# Minibinder variants against a Prevotellaceae four helix bundle protein

The target is a four helix bundle protein from Prevotellaceae.

Target sequence: MELFYYRRLDVYRDAKQLAVNINEVLKSFPKEERYALTSQLQRASTSVMFNIAEGFGRYSSKERTHFLDIANGSLMEVSSQIELAEAYHYISTTQREEFDNQILSIVKQLAGLRKALLQSPNSSSLITK

Starting binder sequence: SKEEKAEILIILIQQYILLKDTYLRIGEVIKNGNPTPEIIKLYADYKELAKEYFEIILELAKQ

Predicted structure:
């Protein structure tokens, strides 16, 4: 029995898979990057899933959207760092394109969730009619 | 234990409330707009989990 519902949601699972996939390619980065691009990419990619989880632990929609916005910022960092990794030839163009697709899928899910969280649960026209 | 059961129920009820609030809000997005495949999938995920948690809560409460 899973007590933490956020672990069952596709947006969280996709963010976790992105972090796992990035960790796999980091194993082959040059040791010179250990305290530079490697550590920066590890931080940014794990920050995505951690901030999604943080938002799910909040009761107010304002706080929930705040953490989803932080997660989205971390996705942009990952996107930028993956482009640099491709430019340095640490990953192939095919790998970079695969990461772009994973990132875009999560961005779309976060945008939908953000829009929903800004929606009033009682947005029905009952009061206005 | 009785105390341990109550603690698990409280956690599950809190999770259910968050799931239900979110799933109702996603439902409003779908109702008011041109829903994307991502929003439809999001709705289905939350709705199914809310149903599952509600059933688990009922089952545990009967014990």
């Amino acid at each position: 029995m899973e007590l933490f519902y956020y672990r069952r949601l596709d947006v969280y699972r996709d963010a976790k898979q992105l972090a796992v996939n990035i960790n796999e390619v980091l194993k082959s980065f040059p040791k010179e990057e250990r305290y530079a691009l490697t550590s920066q990419l590890q931080r940014a990619s794990t920050s995505v899933m951690f901030n999604i989880a943080e938002g799910f632990g909040r009761y107010s929609s304002k706080e929930r959207t705040h953490f989803l916005d932080i997660a989205n910022g971390s996705l942009m960092e990952v996107s930028s760092q993956i482009e640099l990794a491709e430019a340095y030839h640490y990953i192939s163009t095919t790998q970079r394109e695969e990461f772009d697709n994973q990132i875009l899928s999560i961005v779309k899910q976060l945008a939908g969730l953000r829009k929903a969280l800004l929606q009033s649960p009682n947005s029905s026209s009952l009061i206005t009619k | 234990s009785k105390e341990e059961k109550a603690e698990i129920l409280i956690i599950l009820i809190q999770q259910y409330i968050l799931l239900k609030d979110t799933y109702l809000r996603i439902g409003e997005v779908i109702k008011n707009g041109n829903p994307t495949p991502e929003i439809i999938k999001l709705y289905a995920d939350y709705k199914e989990l809310a149903k599952e948690y509600f059933e688990i809560i009922l089952e545990l409460a009967k014990q």

All the structures and binding effects described here are computed predictions, and none has been measured.

## The binder's second helix, opposite target Arg8 and Asp10

Swapping the binder's Glu52 to Tyr is likely a wash for predicted binding. The glutamate forms a salt bridge with target Arg8, whereas the tyrosine lies against that same arginine. An aromatic ring is a reasonable partner for an arginine side chain, so the new packing may repay the lost charge pair. The starting design remains the parent, meaning the best design so far and the one on which the next variant is built.

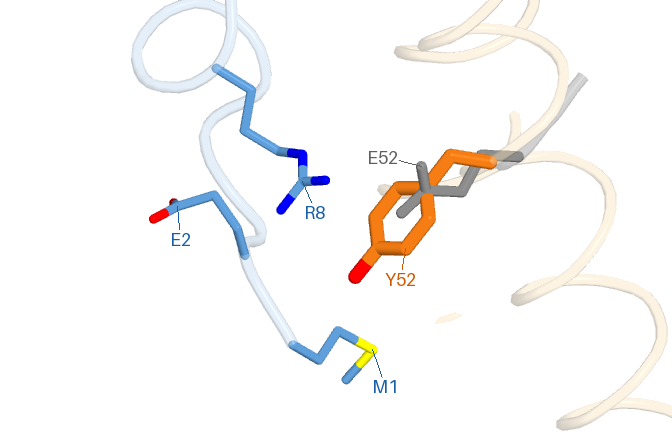
Binder Glu52 to Tyr near target Met1, Glu2 and Arg8, with the old side chain in gray, the new one in orange and target residues in blue. Throughout, dashed lines are the polar contacts of just the one model drawn; a bond that most other predictions lack is treated as absent in the text.

I'd call Lys41 to Phe neutral for predicted binding to the target. Again a salt bridge, this time to target Asp10, gives way to simple packing, while binder Asp45 picks up target Leu9 and binder Leu49 reaches target Tyr5. A phenyl ring has little to offer a carboxylate, so I infer that the original charge pair is worth only a modest amount. The parent keeps Lys41.

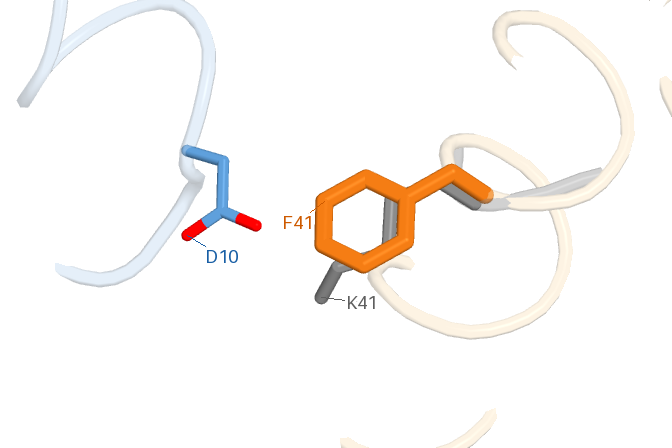
Binder Lys41 to Phe beside target Asp10.

## The first helix, from target Tyr5 to the C-terminal loop

Judged against the parent, Thr22 to Ile together with Glu28 to Arg is predicted to confer improved binding. Thr22 hydrogen bonds to target Arg64; the isoleucine gives up that bond and packs against both Arg64 and target Phe56. At binder position 28, a glutamate resting on target Gln119 becomes an arginine that hydrogen bonds to the backbone of target Ser120. Binder Arg25 also gains a hydrogen bond to target Ser61.

More nonpolar surface beside Phe56 could help, as could a long hydrogen bond donor reaching the loop, but the two swaps arrive together and I cannot divide the credit. Both are carried forward in the new parent.

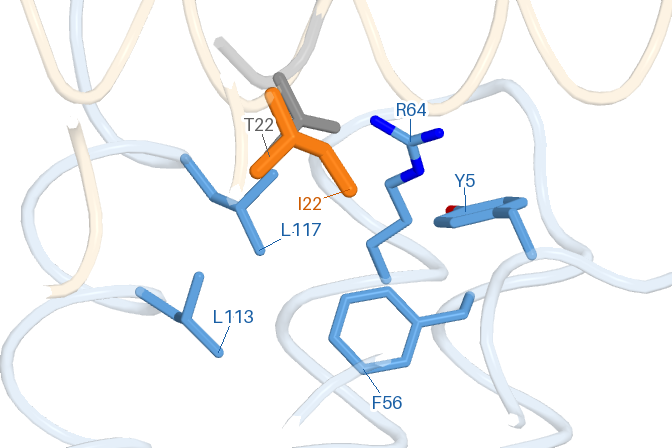
Binder Thr22 to Ile among target Tyr5, Phe56, Arg64, Leu113 and Leu117.

The variant combining Leu19 to Ala with Arg28 to Asn is predicted to leave this binder far less able to bind the target. No reliable docked arrangement emerges, so I can reason only from the parent, where Leu19 lies against target Tyr5 and Arg28 reaches the backbone of target Ser120. Both replacements are much shorter and could fall short of those partners. The starting design docks without an arginine at 28, which makes me more suspicious of the alanine, though neither swap is tested alone. Both are dropped.

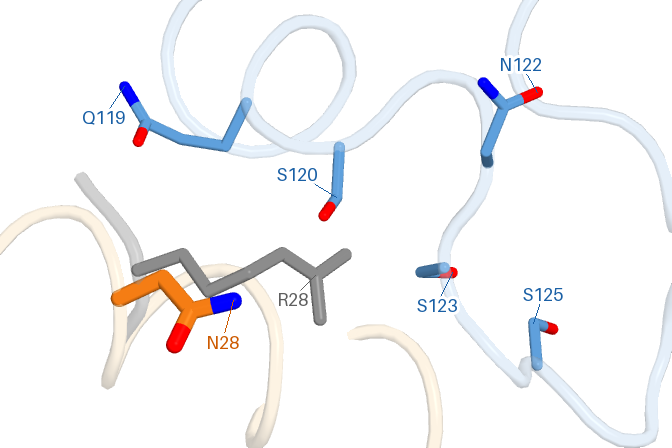
Binder Arg28 to Asn near target Gln119, Ser120, Asn122, Ser123 and Ser125.

## The patch around target Asp10

The model suggests that Asp45 to Gln leaves affinity for the target higher than before. Asp45 puts a negative charge close to the negative charge of target Asp10. Glutamine removes that pairing, still packs on Asp10, and hydrogen bonds to its backbone. I read the gain as relief of repulsion, combined with an amide long enough to find a partner.

The improvement comes even though binder Lys41 loses its salt bridge to Asp10 and binder Arg25 loses its bond to target Ser61. That fits the earlier indication that the Lys41 bridge is dispensable. Gln45 joins the parent.

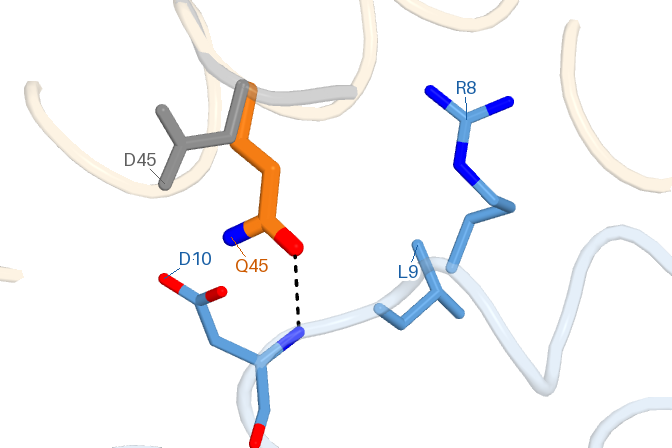
Binder Asp45 to Gln opposite target Arg8, Leu9 and Asp10.

## Around target Tyr5 and its neighbors

If Leu19 to Val and Arg28 to Lys are engineered into this binder, the target is expected to find it a looser partner. The direct contacts hardly explain why: valine still touches target Tyr5, and lysine keeps the bond to the target's Ser120 backbone while adding packing on Gln119. Binder Ile22 does slip off Tyr5, although binder Leu49 moves onto it. A shorter, beta-branched residue at 19 may cover the ring less well, in keeping with the alanine variant, but position 28 changes in both cases. The parent stays as it is.

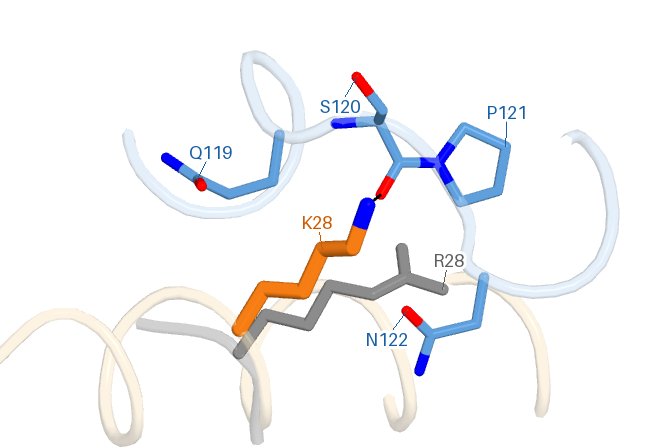
Binder Arg28 to Lys alongside target Gln119, Ser120, Pro121 and Asn122.

Gln15 to Asp is likely a major setback for predicted binding. In the parent, Gln15 lies across target Leu3, Phe4 and Tyr5 and hydrogen bonds to the Tyr5 backbone. Aspartate retains only the packing on Tyr5. The loss spreads along the binder's helix, with Leu12 leaving target Met1 and Leu3 and with Leu18 leaving Tyr5; a few contacts gained elsewhere do not make up for it.

The glutamine appears to pin down the target's N-terminal segment. A carboxylate cannot donate a hydrogen bond as an amide can, and it is costly to bury among nonpolar side chains. Gln15 is retained.

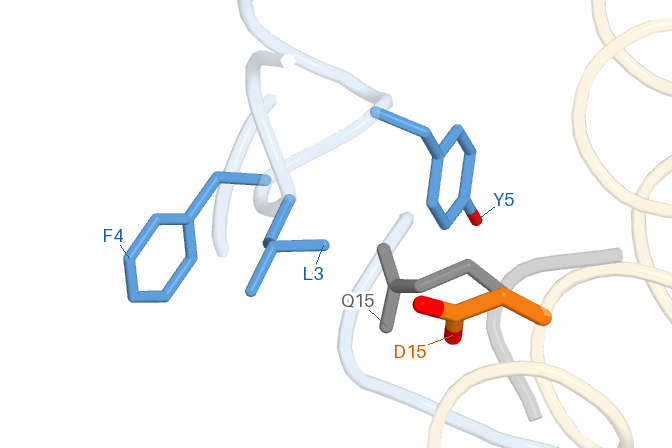
Binder Gln15 to Asp against target Leu3, Phe4 and Tyr5.

I'd call Gln15 to Glu plus Gln45 to Ile a heavy loser for predicted binding. This variant finds no convincing position on the target. Glutamate has glutamine's length but lacks its amide donor, and isoleucine cannot make the side-chain hydrogen bond that Gln45 offers to the target's Asp10 backbone. The result is consistent with an acid being unwelcome at binder position 15 whatever its length, but the swap at 45 could equally contribute. Neither is kept.

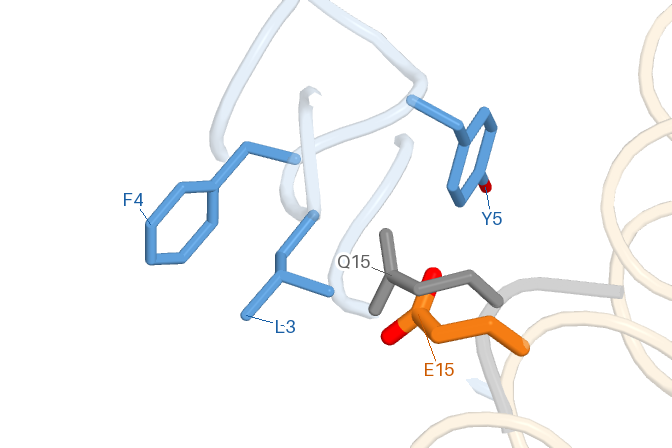
Binder Gln15 to Glu next to target Leu3, Phe4 and Tyr5.

## Nonpolar side chains along the first helix

Judged against the parent, Ile22 to Leu is predicted to confer no real change in binding. The isoleucine touches target Tyr5, Phe56 and Arg64, while the leucine keeps Phe56 and trades the others for target Leu117. Binder Gln45 adds a hydrogen bond to the side chain of target Asp10. This site seems to accept either branching pattern in a nonpolar residue of this size. Ile22 stays.

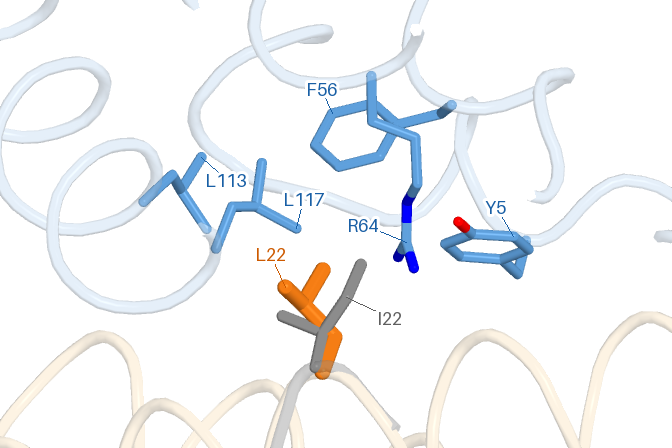
Binder Ile22 to Leu surrounded by target Tyr5, Phe56, Arg64, Leu113 and Leu117.

The Val29 to Thr variant is predicted to leave this binder just as able to bind the target. Valine rests on target Lys115, Ala116 and Gln119, and threonine holds on to Lys115 alone. The two side chains have nearly the same shape, and the lost packing apparently matters little, perhaps because this spot is open enough to accommodate a hydroxyl. The parent keeps valine.

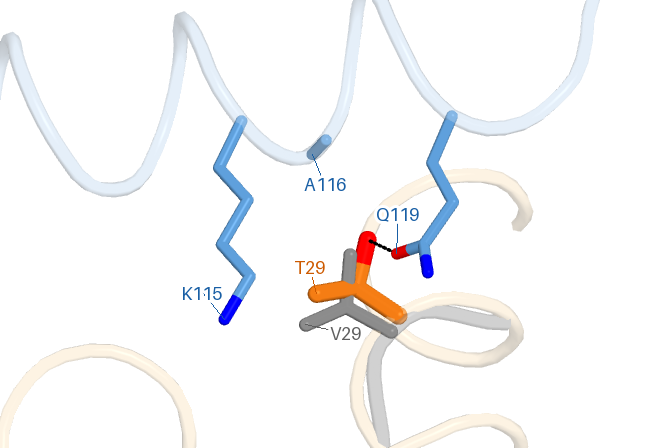
Binder Val29 to Thr facing target Lys115, Ala116 and Gln119.

The model suggests that Ile8 to Met leaves affinity about where it was. Ile8 only grazes target Met1 and Leu3, whereas the longer methionine settles against Met1. Farther along the binder, the Leu18 backbone hydrogen bonds to target Arg64, and Arg28 meets target Pro121. These additions bring no evident benefit, possibly because contact with the very end of a chain, which is often mobile, is worth little. The swap is not adopted.

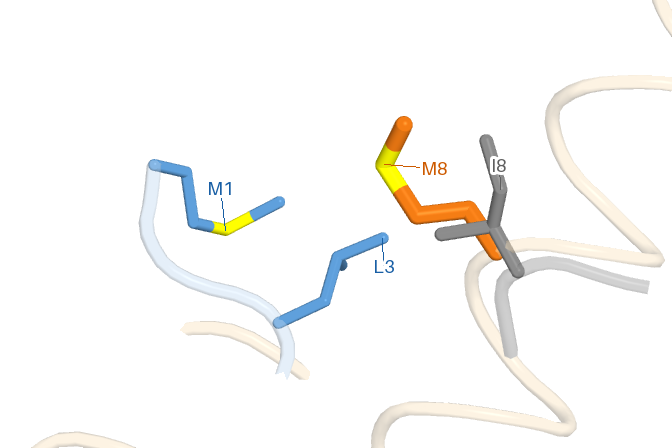
Binder Ile8 to Met near target Met1 and Leu3.

## The target's Leu9 and Leu113 surface

If Tyr46 to Arg is engineered into this binder, the target is expected to find it a much looser partner. In the parent, the ring packs against target Leu9 and Leu113; with arginine, the complex no longer takes on a dependable geometry. The likely trouble is that a broad aromatic surface is replaced by a flexible, charged group in a nonpolar setting. Since this is a single swap, the loss belongs to position 46, and the tyrosine stays.

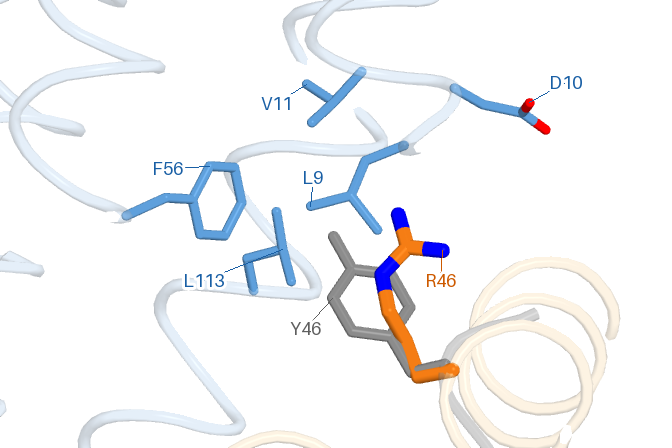
Binder Tyr46 to Arg, laid onto the earlier design's pose, with target Leu9, Asp10, Val11, Phe56 and Leu113.

## The rim at target Ala116 and Arg8

Val29 to Asn combined with Glu52 to Gln is likely a setback for predicted binding. Asn29 keeps contact with target Ala116 and makes a backbone hydrogen bond with target Gln119, but it leaves Lys115. Gln52 reduces the salt bridge with target Arg8 to a neutral hydrogen bond. Despite some new contacts elsewhere, binder Arg25 comes off Ala116, and binder Tyr53 loses a bond to the target's Tyr5 backbone.

Each position tolerates a different swap on its own, so neither valine nor the salt bridge is indispensable. These particular amides may fit less well, or small losses may add up. Both are discarded.

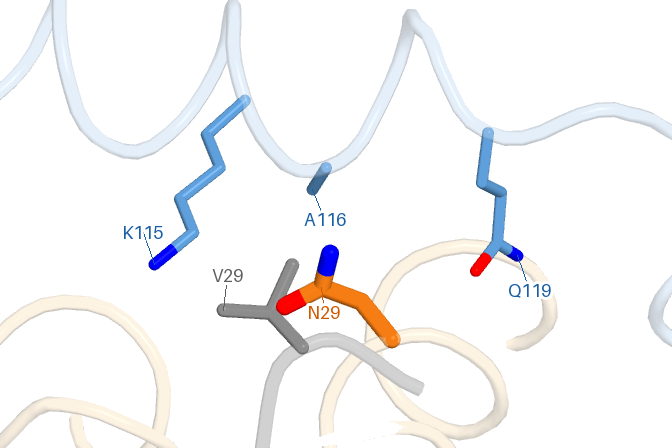
Binder Val29 to Asn beside target Lys115, Ala116 and Gln119.

## Between target Tyr5 and Arg64

I'd call Leu18 to Asp with Leu24 to Glu a big winner for predicted binding. Leu18 packs on target Tyr5 and Tyr59. The aspartate gives up Tyr59 but stays against Tyr5, hydrogen bonds to it, and forms a salt bridge with target Arg64, which binder Asp21 relinquishes. Leu24 has no consistent contact with the target, and Glu24 only brushes target Asn122.

Nearby, binder Ile22 shifts from target Tyr5 and Phe56 to Leu117, and binder Arg25 adds packing on target Gln119. On the second helix, Gln45 gains a bond to the target's Asp10 side chain.

The contacts point toward Asp18, whose carboxylate has both a hydrogen bond partner and a positive charge within reach, unlike the acid tried at position 15. Still, no variant separates it from Glu24, which may help by making an exposed position polar. Both swaps enter the parent.

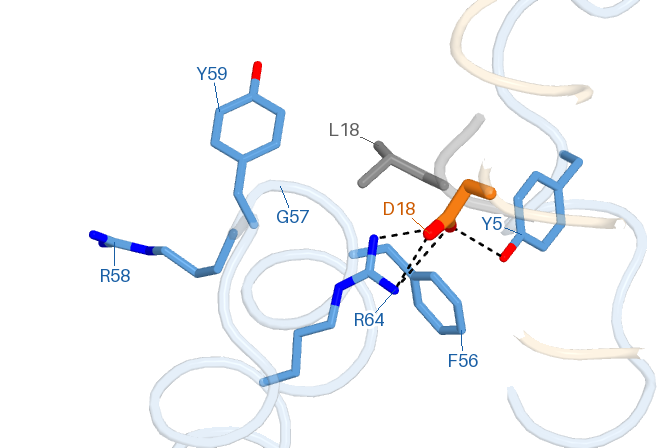
Binder Leu18 to Asp near target Tyr5, Phe56, Gly57, Arg58, Tyr59 and Arg64.

## The target's C-terminal helix and N-terminal stretch

Judged against the parent, Ile26 to Tyr together with Gln45 to Asn is predicted to confer greatly diminished binding. No trustworthy complex is obtained. In the parent, Ile26 sits against target Ala116, where a bulky ring might not fit, and Gln45 bonds to both the backbone and side chain of target Asp10, which a shorter amide might not reach. Either explanation is plausible, and the parent is unchanged.

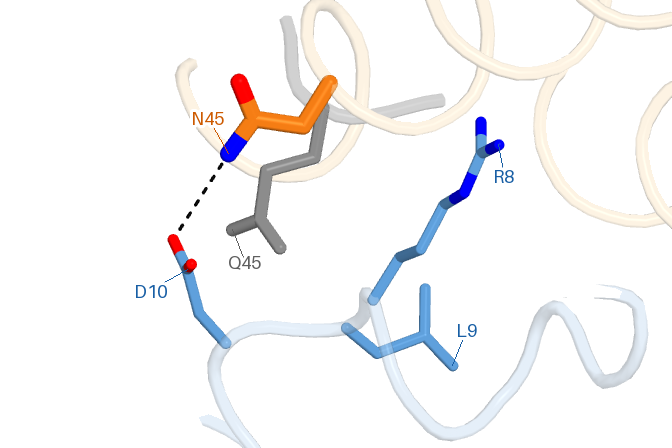
Binder Gln45 to Asn across from target Arg8, Leu9 and Asp10.

The variant carrying Arg25 to Pro and Tyr53 to Phe is predicted to leave this binder far less able to bind the target. Here too the docking is unresolved. The parent's Arg25 hydrogen bonds to target Ser61 and to the backbones of target Leu117 and Gln119, while packing on Ala116 and Gln119. Proline cannot supply those bonds and tends to disrupt a helix.

Phe53 could preserve the tyrosine's packing on target Leu3 and Tyr5, but it lacks the hydroxyl to bond with the target's Glu2 backbone. I suspect the proline more, without being able to clear the phenylalanine. Neither is carried forward.

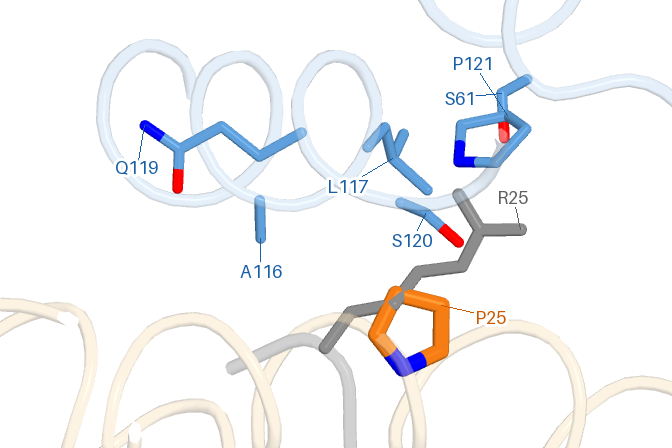
Binder Arg25 to Pro near target Ser61, Ala116, Leu117, Gln119, Ser120 and Pro121.

## The complex as a whole

The best design overall carries Leu18 to Asp, Thr22 to Ile, Leu24 to Glu, Glu28 to Arg and Asp45 to Gln. It is predicted to bind far better than the starting design, with a confidently modelled interface.

Final binder sequence: SKEEKAEILIILIQQYIDLKDIYERIGRVIKNGNPTPEIIKLYAQYKELAKEYFEIILELAKQ

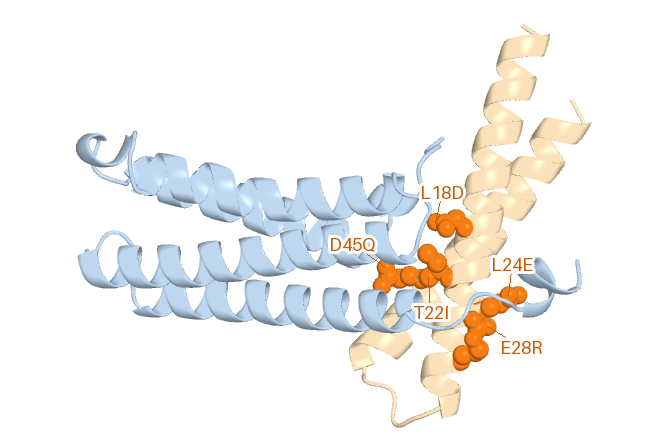
The whole final complex, with the target in pale blue, the binder in pale orange and side chains that differ from the start as orange spheres.

The predictions favor a binder that surrounds target Tyr5, using Gln15, Asp18, Leu19, Tyr46 and Tyr53. Single swaps give the firmest support to a neutral amide at binder position 15, an aromatic ring at 46, and glutamine in place of aspartate at 45, facing target Asp10.

Paired swaps favor, less certainly, an acid at binder position 18 beside target Arg64, a polar residue at 24, and a medium-sized nonpolar side chain at 22, where isoleucine and leucine perform alike. They also argue for keeping leucine at 19, isoleucine at 26, and arginines at 25 and 28 to reach the backbone of the target's C-terminal region. Binder positions 8, 29, 41 and 52 each tolerate a swap without gaining from it.

The clearest things to avoid are an acid at binder position 15 or 45 and an arginine at 46. Shortening position 19, enlarging 26 or putting proline at 25 also looks risky, though each is seen only alongside another swap.